A methionine marks the binding site on this DUF4232 domain-containing protein from an unclassified Streptomyces. It offers a binder both a backbone to pair with and a flexible, nonpolar side chain to rest against.

Target sequence: MVTMGEVQAVMMSRAVVLTLTNCGSKPYRVDGYPSVQALGEDGERLPVKVNPAGSVFGQDKGPEPRTLKPGATVKSMLAWVSTQEGGELVMADALELAAAPDAGARVQPLEGHDIRYMDELNITAWRAELPE

Starting minibinder, 71 residues: GFRVDVVDTNGTYKIYIYKLDGHYEEEAVRVRVESRSDAKNMIRRLIEYLQGWPGDTPELDYRLRDALRNL

This is the structural model for those sequences.
């Protein structure tokens, strides 16, 4: 299961920590990046580019293959730029999150999160510890 | 002016930077890290990232380096 943490900020840059937890009873292989899709108010997919990249919040060191035992976690940093300082406003209502592109996805409502300028998202690979 | 606050609560560190404009305070940075080492690394990154920003850059640099020294 993929969950979202609190929004962090450096000037106009924003980020949340994504946490993947193996909630099952069997080992789960992780190799790569979260799958992220921004959704609009009507559930439509928004035209948002997702980059495998770091940000001021931390460097993307790339994938590190790993097998998660039940209850174990890995983390990724999802970062974007706030629309408060100009540019085109893209308003996301929810994120569609999955452990991998072909994995089961869940929709995460963006309650109280400031994701208003989402023409590009930067995302780091799944790692046991957050990027430095 | 600027104010840099580093708050340690049971090993979780929150870093705040406020930009002071004679009439109000603007929160420019709000970051949470989970260790002293990560807090030091984040402050070093902020020193580099914020170079060349408009305003009183020497004051912000001084305050960030002071915060780093006190960690």

All structures and binding outcomes here are computed, not measured.

That methionine is target M11. Binder strand 3 lies alongside it, with A28 and R30 making backbone hydrogen bonds to target M11 and A9, while binder helix 1 covers target V10 and V56. Each design modifies the template, meaning the best design so far.

Benchmarked against the starting template, V31F ranks lower for predicted binding. Binder V31, on strand 3, only grazes target Q8, A9, V10 and F57. With phenylalanine, the binder cannot be placed reliably, so light contact may not mean room for a ring.

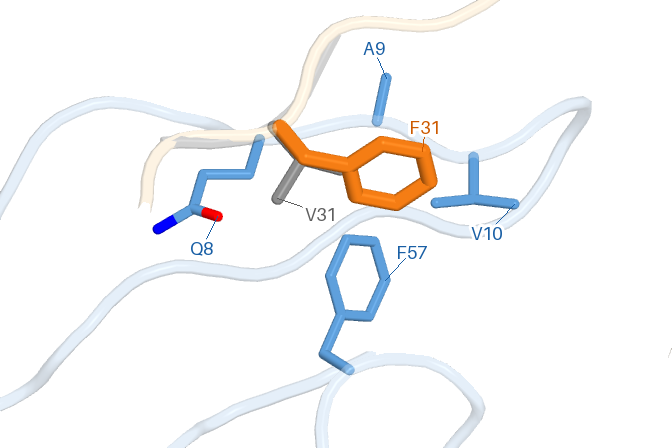
V31F overlaid on the template's pose, with the old side chain gray, the new one orange, and target Q8, A9, V10 and F57 blue. Dashes in these pictures mark polar contacts in a single prediction; a bond that most other predictions lack is treated as absent in the text.

Modeling suggests that V29M loosens binding. Binder V29, also on strand 3, rests against target V10, whereas the methionine design has no dependable pose. A longer side chain may fit poorly there despite being nonpolar.

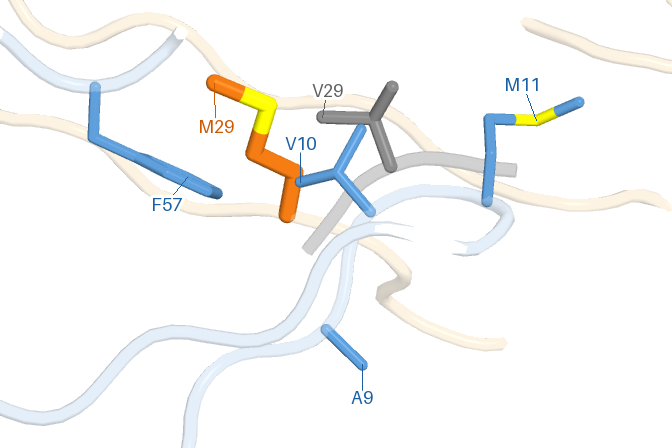
V29M beside target A9, V10, M11 and F57.

A28L versus the template: the predicted advantage goes to the new design. Leucine keeps alanine's backbone hydrogen bond and packing with target M11, and plausibly buries more of the methionine. Elsewhere, binder R45 trades packing on target V56 for a hydrogen bond to its backbone, and binder R32 loses a salt bridge to target E6. A28L is carried forward.

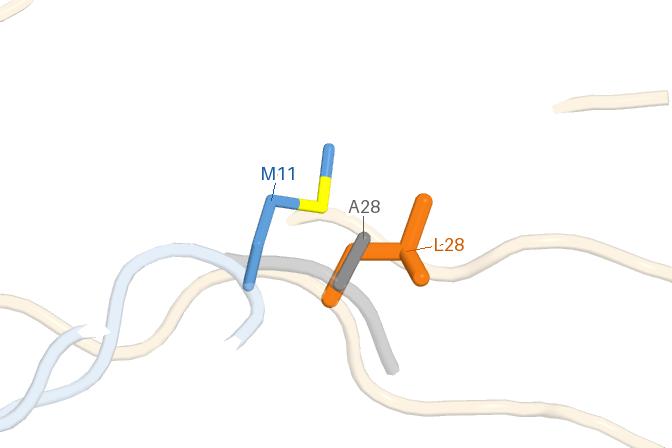
A28L beside target M11.

Against this updated template, V29I ranks far lower for predicted binding. Valine's contact with target V10 gives way to an uncertain placement. Isoleucine is just one carbon larger, which suggests very little spare room.

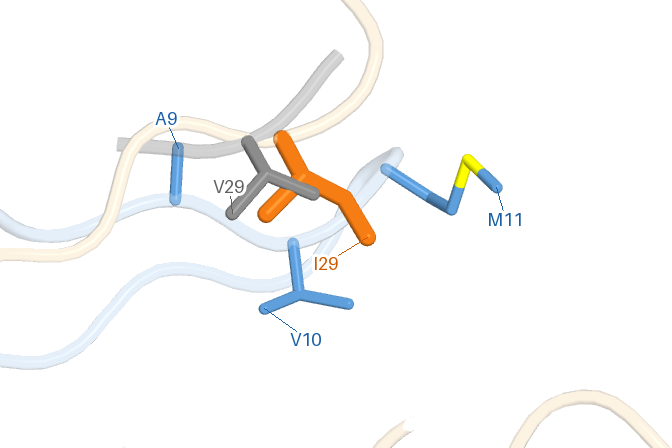
V29I beside target A9, V10 and M11.

The modeled complex suggests that R45F, in helix 1, weakens binding. Arginine hydrogen-bonds to the backbones of target V56 and E132 and lies against E132. Phenylalanine packs against V56 but cannot donate those bonds, a likely cost. Binder V31 also loses its contact with target F57, and binder D38 no longer sits near target E132.

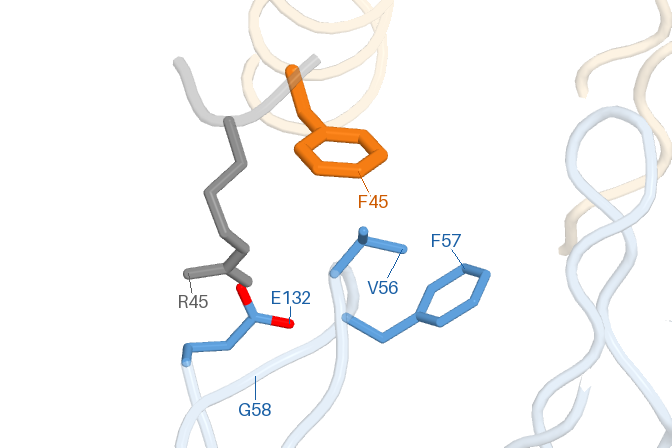
R45F with target V56, F57, G58 and E132.

V7E with V29F: a large predicted advantage to the template. Binder V7, on strand 1, has no lasting target contact, while V29 touches target V10. The new design has no reliable pose. Crowding at 29 fits the earlier results, but the added charge could also disturb the binder's fold.

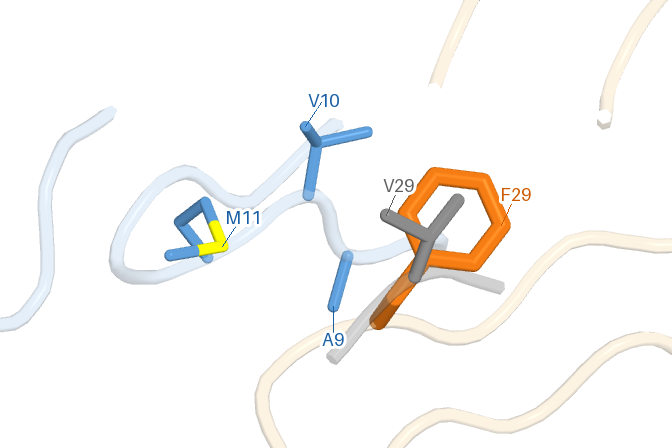
V29F beside target A9, V10 and M11.

Compared with the template, V29F with R32K ranks far lower for predicted binding. The original strand 3 residues pack against target V10 and make a backbone hydrogen bond with target Q8, respectively; afterward, no placement is trustworthy. The recurring phenylalanine is suspect, though neither pair isolates it.

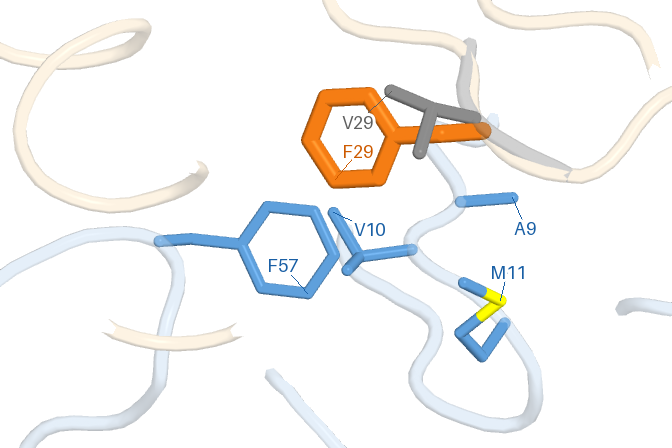
V29F overlaid on the template's pose, with target A9, V10, M11 and F57.

Modeling suggests that V31K with R45N greatly loosens binding. In the template, V31 meets target F57 and R45 bonds to the backbones of target V56 and E132; the new complex is too uncertain to read. Lysine may bring charge into a nonpolar patch, and asparagine may lack arginine's reach, but their effects cannot be separated.

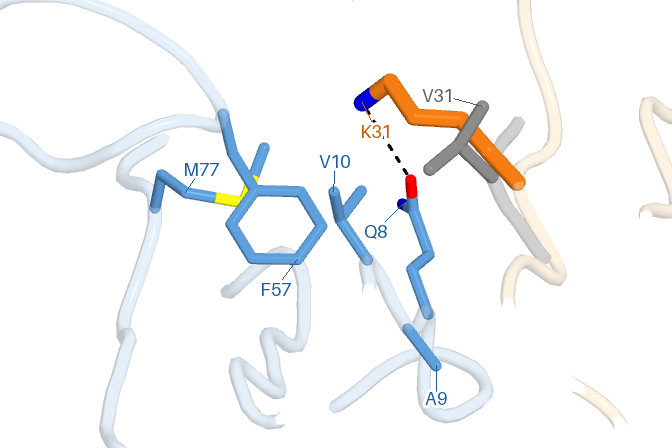
V31K among target Q8, A9, V10, F57 and M77.

T12I with K14R, both on strand 2: the predicted advantage lies with the new design. Binder K14 scarcely reaches target E6, whereas arginine, with its broad charged tip, forms a salt bridge. Position 12 makes no persistent target contact either way. Binder R32 and R45 also gain packing against target E6 and V56, respectively. The bridge is a plausible explanation, though isoleucine may also steady the strand. Both substitutions join the template.

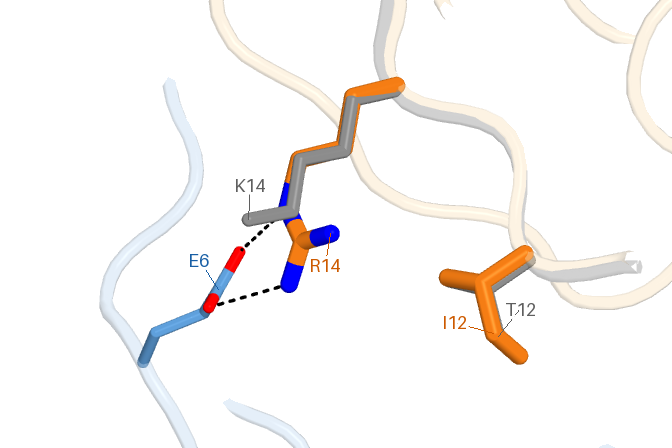
K14R and T12I with target E6.

Benchmarked against that template, D38Q ranks far lower for predicted binding. Binder D38, in helix 1, sits near the similarly negative target E132. Removing a charge might be expected to ease repulsion, yet the glutamine design has no convincing pose. The contacts do not explain this.

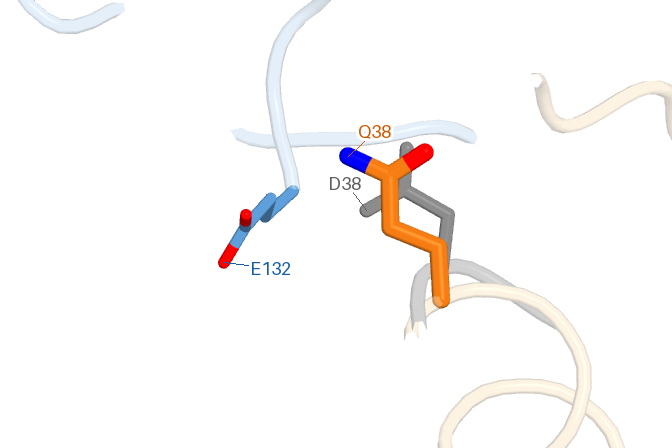
D38Q overlaid on the template's pose, near target E132.

The modeled complex suggests that D38Q with W53Y tightens binding. Binder Q38 brushes target E129, L130 and E132 without the like-charge pairing, and binder E34 gains packing against L130. At loop position 53, tyrosine lies against target M11 as tryptophan does. Comparison with D38Q alone shows that W53Y makes the difference when Q38 is present, although its similar contact does not reveal why. Both are carried forward.

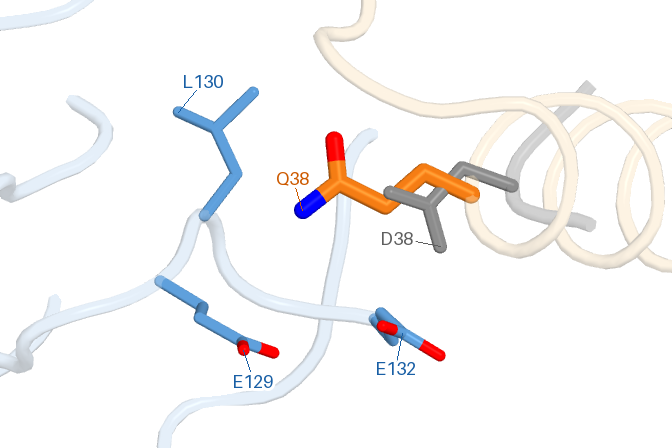
D38Q near target E129, L130 and E132.

L28E with E34I: the template holds a large predicted advantage. Glutamate at 28 preserves the backbone bond and packing with target M11, but sets a charge beside a nonpolar side chain. Binder loop residue E34 has a salt bridge to target K75 and touches target L130; isoleucine keeps neither contact. Either substitution could account for the drop.

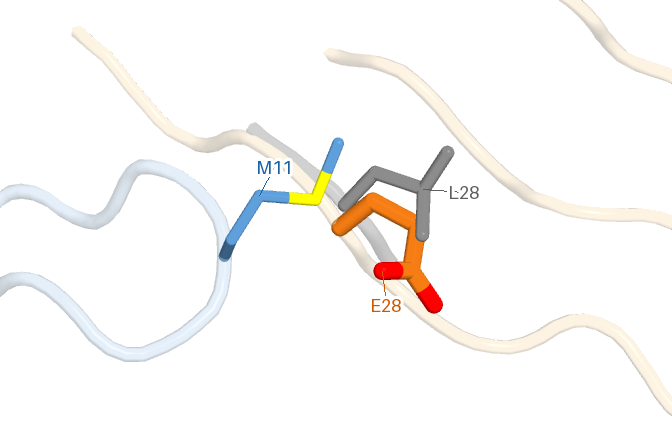
L28E beside target M11.

Set against the template, V29Y ranks far lower for predicted binding. Valine nestles against target V10, while tyrosine leaves the binder's position unresolved. This again suggests a tight size limit.

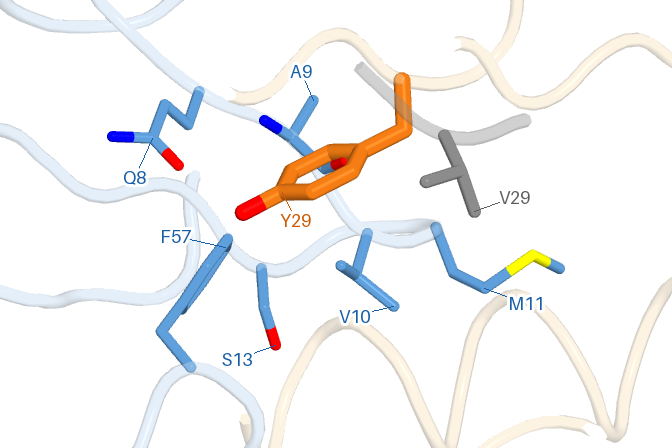
V29Y overlaid on the template's pose, with target Q8, A9, V10, M11, S13 and F57.

The modeled complex suggests that R32K leaves binding about the same. Lysine retains the backbone hydrogen bond with target Q8 and replaces arginine's packing against target E6 with a salt bridge. Either long, positive side chain appears suitable, which casts more suspicion on V29F in their earlier pairing. The template keeps R32.

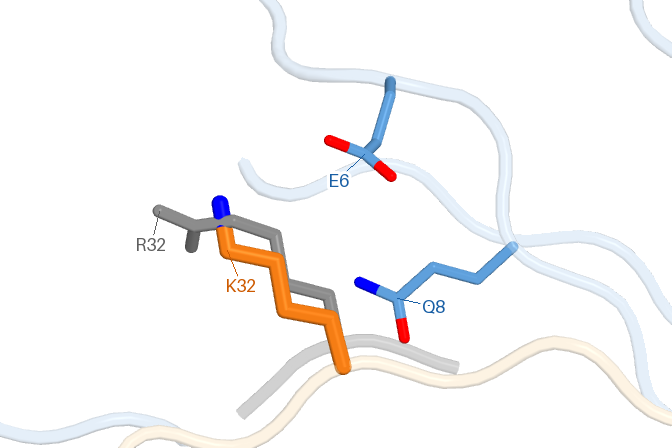
R32K with target E6 and Q8.

E34S with Q38E: predicted binding strongly favors the template. Serine gives up the salt bridge to target K75 and the packing against target L130. Glutamate at 38 loses glutamine's light contacts with target E129, L130 and E132, perhaps through repulsion. Both designs that replace E34 fare badly, but each carries another substitution.

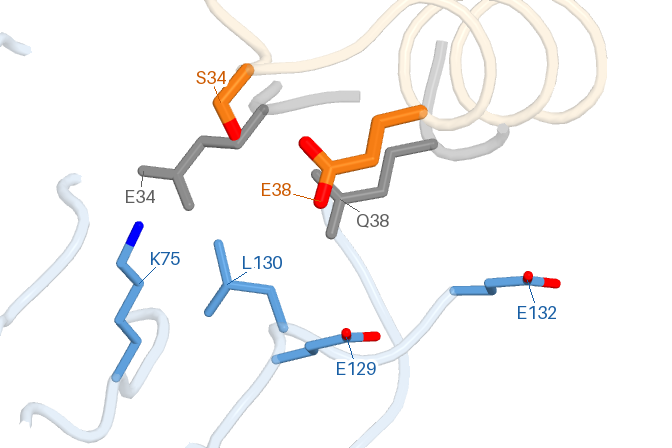
Q38E and E34S with target K75, E129, L130 and E132.

Benchmarked against the template, D56Y ranks higher for predicted binding. Neither residue at this binder loop position touches the target consistently, and binder R45 loses its packing against target E132, so the contacts leave the gain unexplained. D56Y is kept.

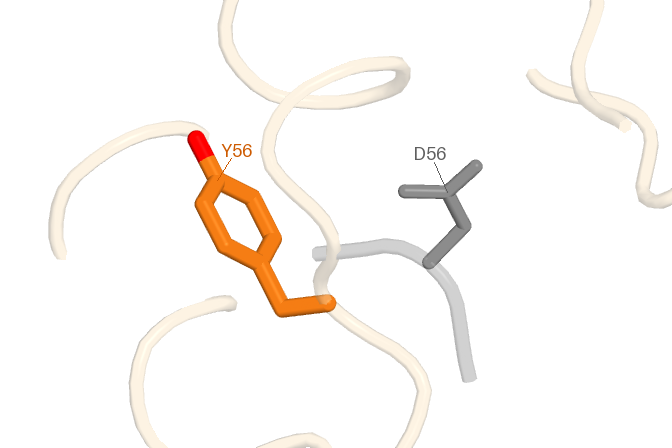
D56Y with the old binder overlaid on the new pose, and no target residue close enough to draw.

This design is the best overall and ranks far above the start for predicted binding. It carries T12I, K14R, A28L, D38Q, W53Y and D56Y, and its interface is modeled with confidence.

Final sequence: GFRVDVVDTNGIYRIYIYKLDGHYEEELVRVRVESRSQAKNMIRRLIEYLQGYPGYTPELDYRLRDALRNL

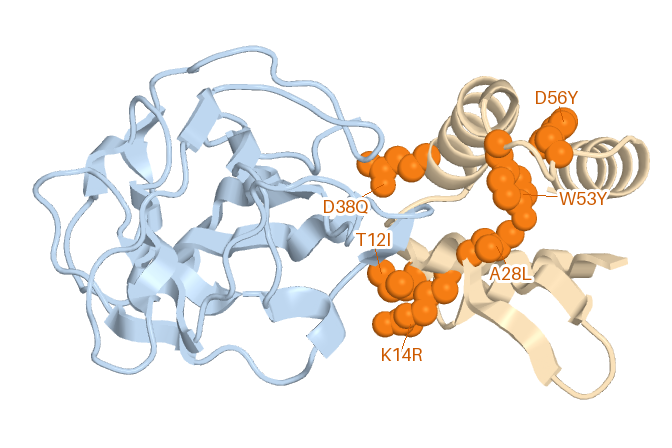
The final complex, with the target pale blue, the binder pale orange, and side chains that differ from the start as orange spheres.

The predictions favor a binder strand that pairs with the backbone of target A9 and M11, surrounded by closely fitted nonpolar side chains. Binder L28, L50 and Y53 gather around target M11; binder V29, L46 and Y49 cover target V10; and binder V31 and M42 meet target F57. Leucine is preferred to alanine at 28, while compact valine outranks everything tried at 29 and 31.

Around this core, the predictions favor long polar side chains: arginine at 14 and arginine or lysine at 32 for target E6, glutamate at 34 for target K75, and arginine at 45 for the backbone of target V56. Glutamine at 38 is favored only alongside tyrosine at 53, and tyrosine at binder 56 helps for no visible reason. They argue against extra bulk at 29 or 31 and phenylalanine at 45 and, more tentatively because the substitutions come in pairs, against charge at 28 or 31 and the loss of binder E34.